Q: What chemical problem does this site pose for a binder?
A: The target is YbeY from Clavibacter sepedonicus, a bacterial endoribonuclease. The site mixes greasy and aromatic side chains with a scatter of acidic ones, and histidines lie along one edge. A binder must cover the greasy surface without leaving the acids unanswered. The 80-residue starting binder has no confidently predicted placement here. Every structure, contact and effect on binding below is computed, not measured in an experiment.

Target sequence: MSIEINNESAVEVDEPLIQRLATYALDTLHVHPDAELAIVMVDEGAMEQLHVQWMDEPGPTDVLSFPMDELRPGTEDRPTPAGLLGDIVVCPQVAAEQAVTAGHSTMEEILLLTAHGILHLLGFDHAEPDEEREMFGLQRDILIGFAMSERGR
Starting binder, the first incumbent: LKSFFSPDYEKYKKLFDEQLSEFLELSDVSIEEFLFNKDVRVDFYDFLREKGISRKDRRKIYRLRYELQAENGFSNVYAH

The predicted pose of the binder on its target:
């Protein structure tokens, strides 16, 4: 198993669903199935500690991404080799707050944040307009494609 | 309650320090190369695997490199 999910938060989450979304995203981005990824749910206090430690900003945030091997997305002809993607840390309480504003469920927000984190681990960023269009376009396509694939279950 | 770095932080910190020191000596690689060359860090992770350290423990040990990098003014952590 290449994707580990650990819920260290007080919020119940659908871990199998998160794992299926992450698998879908990595397959879509042509990442080797043995590539390693960890996804951790933490409460607000733990997230605040990480946010202060690594970003020097107060308060919890919604997601943090810790790249390891700095892998890049593959292509159909040249998939990304097996390696260490890194870690994604999500705060379900912050996700729940954002989900209300966005008009969707907490789990839909957690899936969005997970896909966002995966794209960061693969070297996507949104510092410039062209990067932003590419990254958020892929993010949207992954979320829509996954939702459609889940309808056939 | 489990934390991102595990409640066994002192255990994993000791393992990180010990294993990194051994790796650098055996590989004739500087600490600076470890901090700033991802291929060296991948080799360190493989070194831990070859020693038979479990995948769960290897990940926890390897995460401590972020702490060392931050102490030396480097970070590649992303936020939303």
């Amino acid at each position: 198993m290449s994707i580990e999910i650990n819920n260290e938060s007080a919020v119940e989450v659908d871990e199998p669903l998160i794992q299926r979304l992450a698998t879908y995203a990595l397959d879509t981005l042509h990442v080797h199935p043995d590539a390693e990824l960890a996804i951790v749910m933490v409460d607000e206090g733990a997230m605040e500690q990480l946010h202060v430690q690594w970003m020097d900003e107060p308060g919890p945030t919604d997601v943090l991404s810790f790249p390891m091997d700095e892998l890049r997305p593959g292509t159909e002809d040249r998939p990304t080799p097996a390696g260490l993607l890194g870690d994604i840390v999500v705060c379900p309480q912050v996700a729940a707050e954002q989900a209300v504003t966005a008009g969707h469920s907490t789990m839909e927000e957690i899936l969005l944040l997970t896909a966002h984190g995966i794209l960061h681990l693969l070297g996507f960023d949104h510092a410039e307009p062209d990067e932003e269009r590419e990254m958020f376009g892929l993010q949207r396509d992954i979320l829509i494609g996954f939702a459609m694939s889940e309808r056939g279950r | 309650l489990k934390s991102f770095f595990s409640p066994d932080y002192e255990k994993y910190k000791k393992l990180f320090d010990e294993q990194l020191s051994e790796f650098l000596e055996l590989s004739d690689v500087s600490i600076e190369e470890f901090l700033f060359n991802k291929d060296v860090r991948v080799d360190f992770y493989d070194f831990l695997r070859e020693k038979g350290i479990s995948r769960k423990d290897r990940r926890k040990i390897y995460r401590l490199r972020y702490e060392l990098q931050a102490e030396n003014g480097f970070s590649n952590v992303y936020a939303h």

Q: The first mutant combines F to I at position 4, in the N-terminal loop, K to Y at position 38, in helix 3, and V to K at position 77, in the C-terminal loop. With the incumbent unplaced, no old contacts can be trusted. What happens?
A: Predicted affinity decreases, and the incumbent stays. The mutant isn't placed reliably either, so the contacts can't explain the drop.

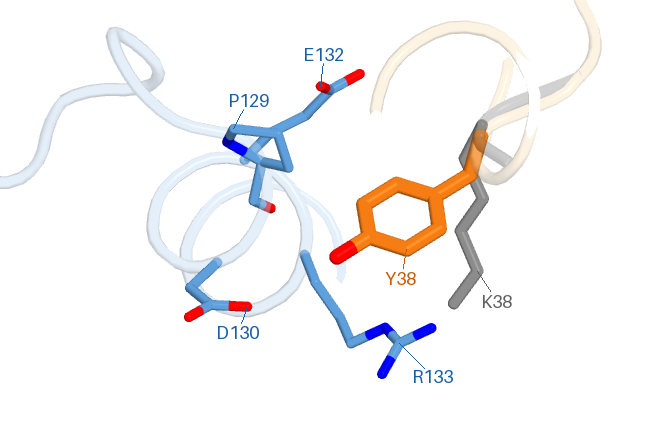
K to Y at position 38, with the old binder laid onto the new pose: old side chain gray, new one orange, target residues P129, D130, E132 and R133 blue. Each close-up shows one of several predicted models, with close polar atoms joined by dashes; only those that persist from model to model count as bonds in the text.

Q: From the same incumbent, the next mutant carries R to K at position 55 and R to Y at position 65, both in helix 4. Again there are no reliable old contacts. How does it fare?
A: The pair is expected to enhance affinity, and both mutations are carried forward. The model now settles on a placement: K55 forms a salt bridge with the target's E36, and Y65 lies against its M68. The aromatic ring probably suits that greasy neighbor, though the two effects can't be separated.

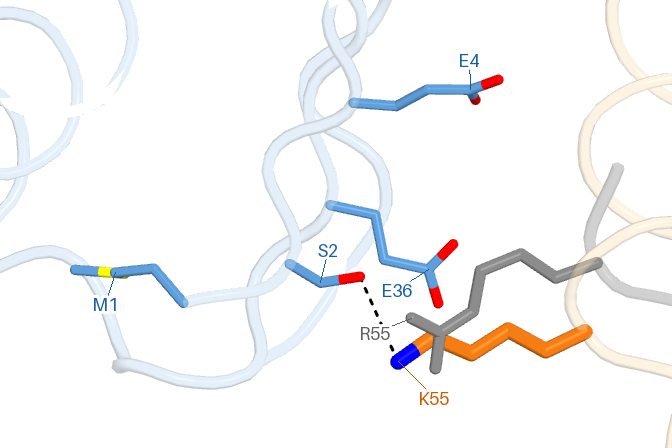
R to K at position 55, with target residues M1, S2, E4 and E36.

Q: Next come R to Y at position 41, in helix 3, and H to Y at position 80, at the C-terminal end. R41 forms a salt bridge with the target's E70. H80 hydrogen-bonds to D62, packs against D62, V63, L113 and H116, and pairs backbone to backbone with V63. Can tyrosines stand in?
A: Predicted affinity decreases sharply, and the incumbent stays. No dependable placement survives. Y41 has no charge to offer E70, which may contribute, but the bulkier Y80 could matter as much.

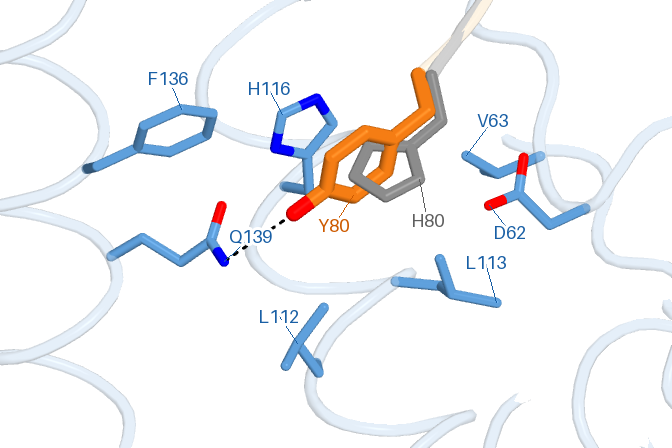
H to Y at position 80, with target residues D62, V63, L112, L113, H116, F136 and Q139.

Q: R63, in helix 4, packs against the target's D87 and forms a salt bridge with it. What follows from R to N at position 63, made alone?
A: This single mutation is expected to reduce affinity greatly, so R63 remains. The predicted interface is lost. Asparagine is shorter and uncharged, so it likely can't replace the salt bridge to D87.

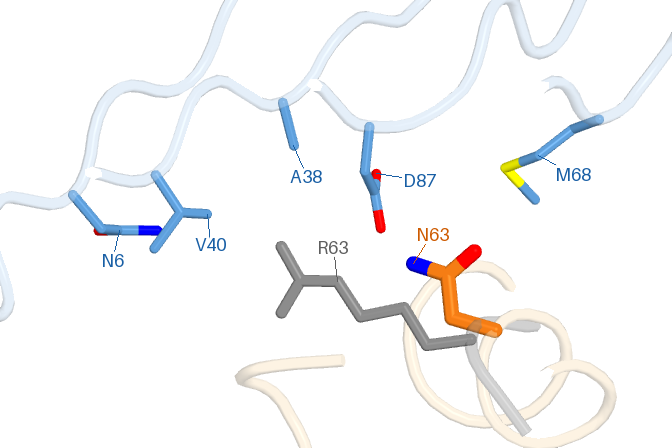
R to N at position 63, with target residues N6, A38, V40, M68 and D87.

Q: Another mutant joins Y to F at position 66, in helix 4, to V to N at position 77. The ring of Y66 packs among the target's W54, F66, M68 and D87, its side chain hydrogen-bonds to D87 and to the backbone of F66 and D87, and its own backbone bonds to W54. V77 packs against W54, M55, L64 and F66. What is the result?
A: There is a large loss in predicted affinity, and neither mutation is kept. The mutant has no trustworthy pose. Polar N77 is probably a poor match for V77's greasy surroundings, but the pair alone can't apportion the loss.

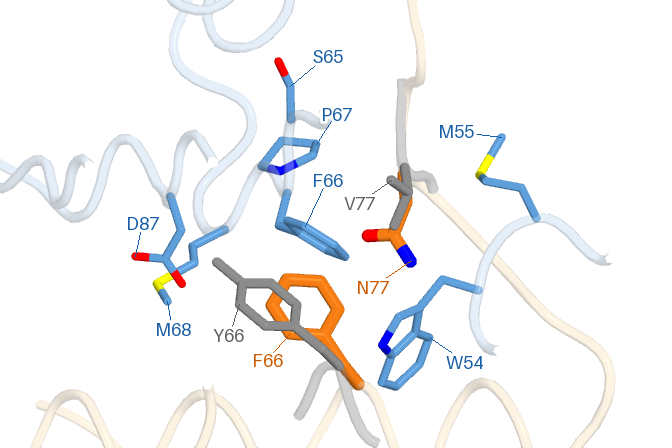
Y to F at position 66 and V to N at position 77, with target residues W54, M55, S65, F66, P67, M68 and D87.

Q: Now R to K at position 59, in helix 4, is paired with N to D at position 76, in the C-terminal loop. R59 hydrogen-bonds to the target's S2, forms salt bridges with E4 and E36, and packs on E36. N76 packs on P67 and hydrogen-bonds to E70. Does the pair help?
A: No: predicted affinity decreases sharply, and the incumbent is unchanged. The model can't place this mutant with confidence. K59 keeps the positive charge, whereas D76 puts a negative one near E70, so repulsion there is a possible cause.

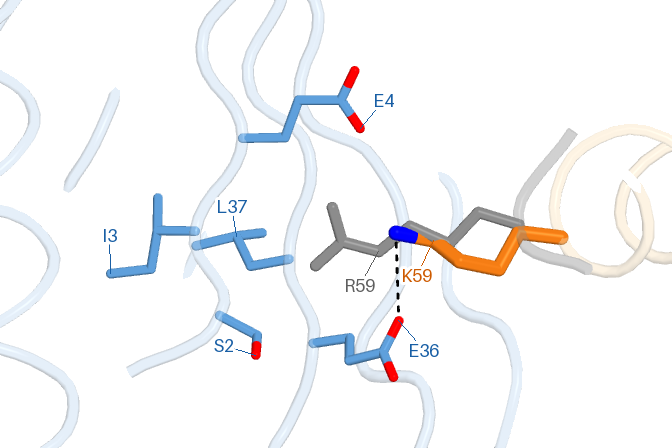
R to K at position 59, with target residues S2, I3, E4, E36 and L37.

Q: What if Y to F at position 66 is made alone, with Y66 still in the contacts described above?
A: The mutation is expected to reduce affinity, and Y66 stays. Confidence in the pose goes too. Phenylalanine keeps the ring and loses only the hydroxyl, so that polar group probably matters.

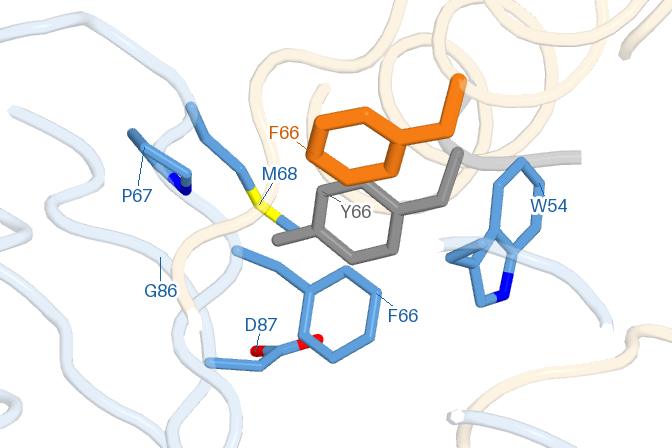
Y to F at position 66, with target residues W54, F66, P67, M68, G86 and D87.

Q: The next mutant has F to L at position 4, F to Y at position 47, in helix 3, and Y to K at position 78, in the C-terminal loop. F4 packs on the target's L50, F66 and V89, while F47 has no lasting contact. Y78 packs on P67 and H120 and pairs backbone to backbone with S65. What changes?
A: Predicted affinity increases, and all three mutations enter the incumbent. L4 keeps only V89, and Y47 still touches nothing steadily. K78 keeps the S65 pairing and H120, gives up P67, and gains a salt bridge with D125. That new charge pairing may help, but the trio isn't separated.

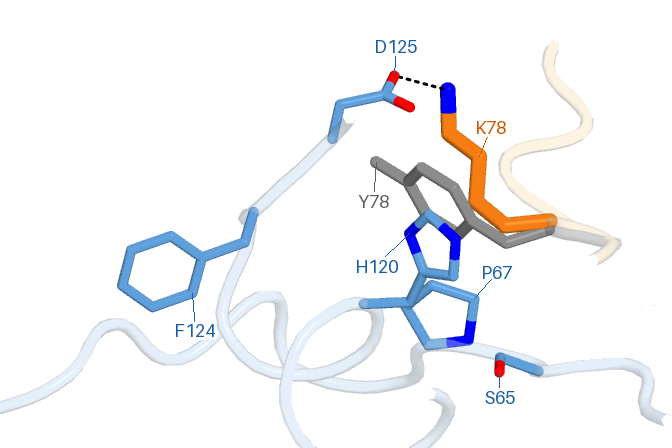
Y to K at position 78, with target residues S65, P67, H120, F124 and D125.

Q: Consider S to Y at position 3, R to Y at position 59 and Y to R at position 66 together. S3 packs on the target's A46. R59 now forms salt bridges with E36 and D87 and hydrogen-bonds to the backbone of G86. Y66 keeps its ring contacts and its bonds to D87 and F66. Is the exchange worthwhile?
A: The trio is expected to reduce affinity, so none of it is kept. Y3 gains Q49, Y59 gains M68 and L84 but has no salt bridges, and R66 forms one with D87 while losing W54. Swapping ring for charge at position 66 may cost more than it returns, though the mutations aren't isolated.

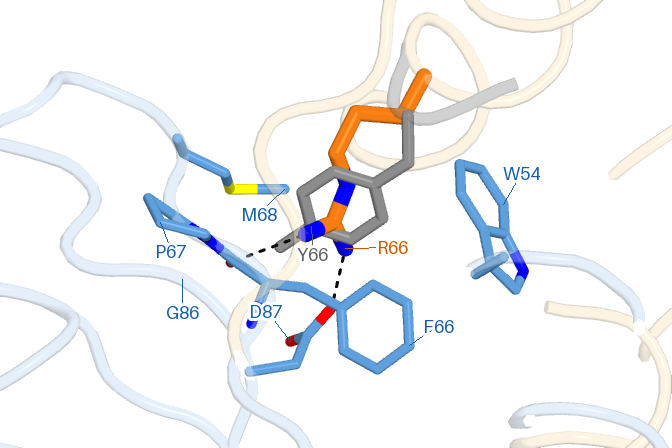
Y to R at position 66, with target residues W54, F66, P67, M68, G86 and D87.

Q: Y to I at position 66 comes next, alone, against that same Y66. What does a purely greasy side chain do?
A: Predicted affinity decreases, and the tyrosine holds its place. I66 still packs on W54 and F66 but loses M68, D87 and every side-chain hydrogen bond. New salt bridges from R41 to E70 and R59 to E4 don't make up for it. Isoleucine has no polar group to satisfy D87, the likeliest reason.

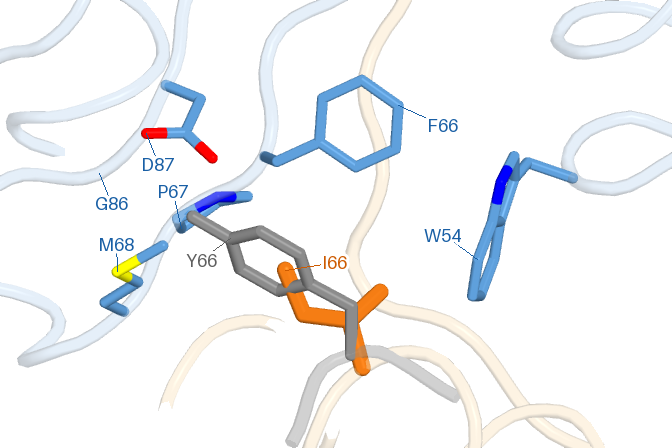
Y to I at position 66, with target residues W54, F66, P67, M68, G86 and D87.

Q: K to F at position 38 is combined with Q to R at position 69, in helix 4. The binder's K38 packs on the target's D69, and its Q69 only grazes E70. What does the mutant do?
A: Predicted affinity falls by a wide margin, and the incumbent stands. No firm pose remains. F38 puts a greasy ring where a positive charge sat beside D69, a plausible cost, but R69's share is unknown.

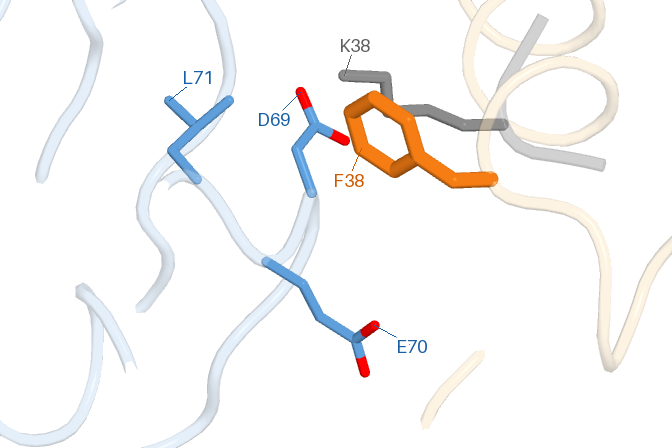
K to F at position 38, with target residues D69, E70 and L71.

Q: N76 packs on the target's P67 and hydrogen-bonds to E70. How does N to I at position 76, on its own, compare?
A: It is expected to reduce affinity, so N76 remains. I76 still packs on P67 but can't hydrogen-bond to E70, which probably accounts for some of the loss. S3 also lets go of A46.

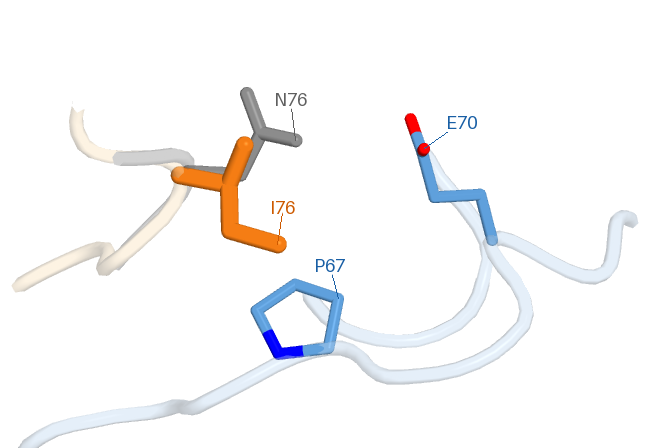
N to I at position 76, with target residues P67 and E70.

Q: One mutant carries R to M at position 41 and E to D at position 67, in helix 4. R41 lightly touches the target's M68, and E67 packs on W54. What becomes of them?
A: Predicted affinity decreases sharply, and both mutations are dropped. M41 makes no lasting contact, and D67 only brushes Q53 and W54. Y66 also loses its hydrogen bonds to D87, despite new packing by L1 on W54 and F66. Aspartate's shorter side chain may weaken the hold on W54, but the two mutations can't be told apart.

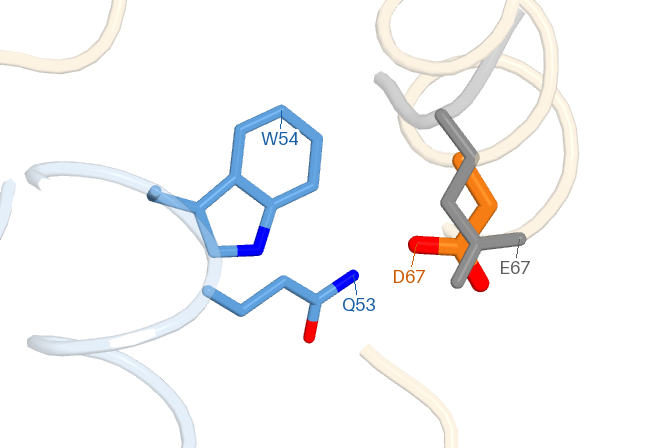
E to D at position 67, with target residues Q53 and W54.

Q: Y62, in helix 4, packs on the target's M68 and L84. What does Y to M at position 62 do alone?
A: Predicted affinity increases, and M62 joins the incumbent. It packs on the same two residues, so its own contacts don't explain the gain. Elsewhere, R59 trades D87 and the G86 backbone for a salt bridge with E4, Y45 packs on E36, and R41 hydrogen-bonds to the M68 backbone.

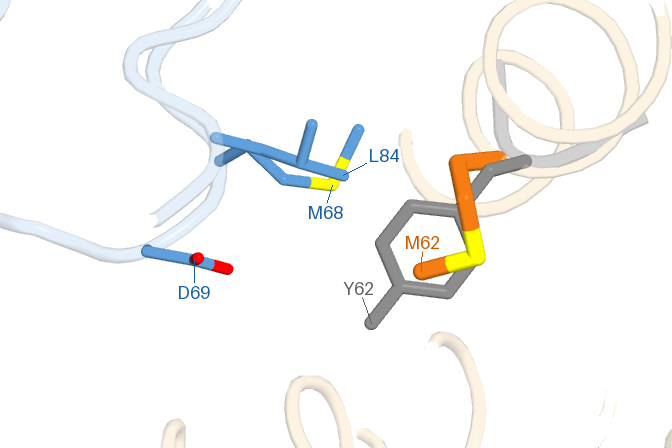
Y to M at position 62, with target residues M68, D69 and L84.

Q: Three helix 4 mutations now come together: R to W at position 59, Y to K at position 65 and Y to M at position 66. R59 forms salt bridges with the target's E4 and E36, packs on E36 and hydrogen-bonds to the L37 backbone. Y65 packs on M68, and Y66 keeps its usual contacts. What is the effect?
A: The trio is expected to reduce affinity severely, and the incumbent is retained. Its placement becomes unreliable. W59 has no charge to offer E4 and E36, one likely factor among several.

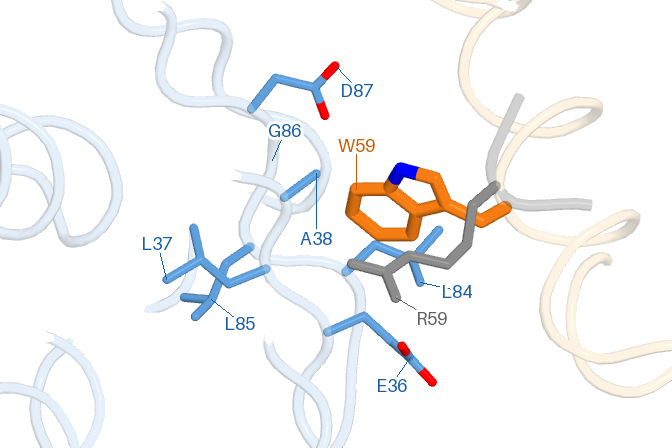
R to W at position 59, with target residues E36, L37, A38, L84, L85, G86 and D87.

Q: V to R at position 42, in helix 3, is tried with L to F at position 64, in helix 4. V42 barely reaches the target's D69, and L64 has no steady contact. Does anything shift?
A: Yes, predicted affinity increases, and both mutations are kept. R42 hydrogen-bonds to the A82 backbone, a contact valine's side chain can't make. F64 still touches nothing steadily, so its part is unclear. Elsewhere, S3 bonds to the A46 backbone and E67 to Q53.

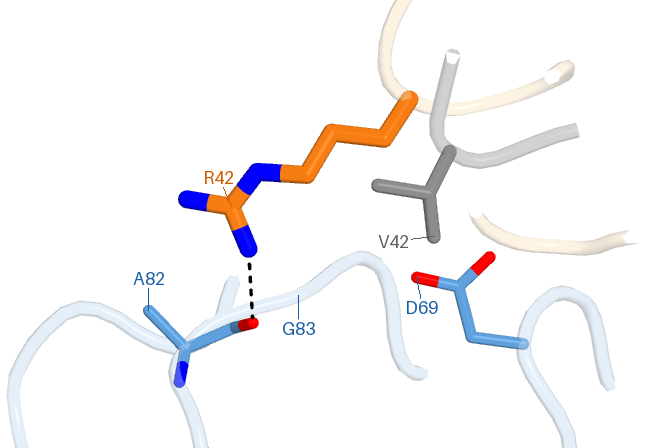
V to R at position 42, with target residues D69, A82 and G83.

Q: Another mutant has L to S at position 1, S to N at position 3 and Q to K at position 69. L1's backbone bonds to the target's Q53, S3 packs on A46 and hydrogen-bonds to its backbone, and the binder's Q69 skims E70. Where does this lead?
A: The trio is expected to enhance affinity and is carried forward whole. S1's backbone now bonds to Q49. N3 keeps the A46 backbone bond and adds Q49 and L50, while K69 forms a salt bridge with E70. F5 packs on L50, F66 and D87, although L4 and R42 lose their contacts. Opposite charges at K69 and E70 offer one plausible reason, not an isolated one.

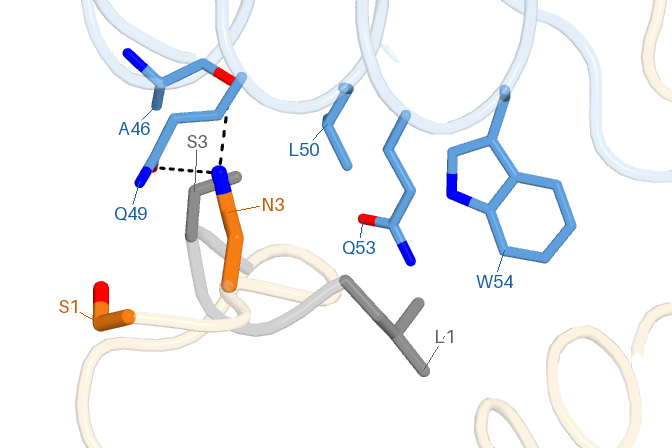
L to S at position 1 and S to N at position 3, with target residues A46, Q49, L50, Q53 and W54.

Q: Which design is best overall?
A: It is this last mutant, with a confidently predicted interface and a large predicted gain over the starting binder.
Final binder: SKNLFSPDYEKYKKLFDEQLSEFLELSDVSIEEFLFNKDVRRDFYDYLREKGISKKDRRKIMRFYYELKAENGFSNVKAH

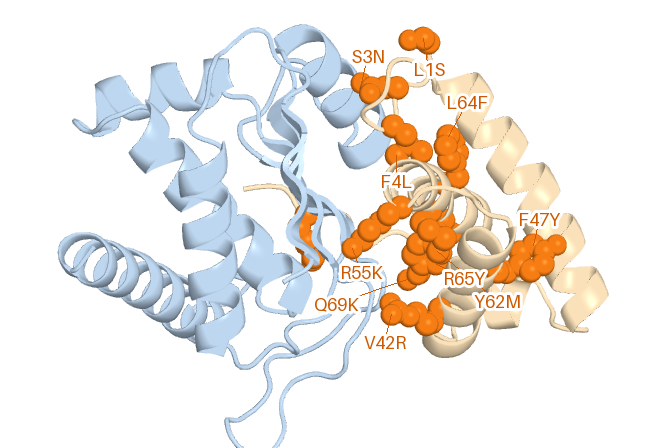
The whole final complex, target pale blue and binder pale orange, with side chains that differ from the start as orange spheres.

Q: What does this target want from a binder?
A: The predictions favor a helix 4 that answers acids and greasy surface together. Position 66 is the best tested: tyrosine, with both ring and hydroxyl, outranks phenylalanine and isoleucine alone, and mutants with arginine or methionine there also lose. Position 63 favors arginine, facing D87. Position 59 appears to favor arginine, facing E4 and E36, though its replacements were tested only in combinations. Position 62 favors methionine over tyrosine, for reasons the contacts leave open.

In the C-terminal loop, position 76 favors a polar, uncharged asparagine that reaches E70 while covering P67; isoleucine alone is worse. Greasy V77, K78 near D125 and H80 in its pocket also belong to the best design, with less certain individual roles. So do K38 and R41 beside D69, Y65 on M68, and N3 near A46 and Q49.

The predictions advise against removing positive charge opposite D87, or stripping polar groups from positions 66 and 76. Adding negative charge near E70 also looks risky, but that rests on a combined mutant.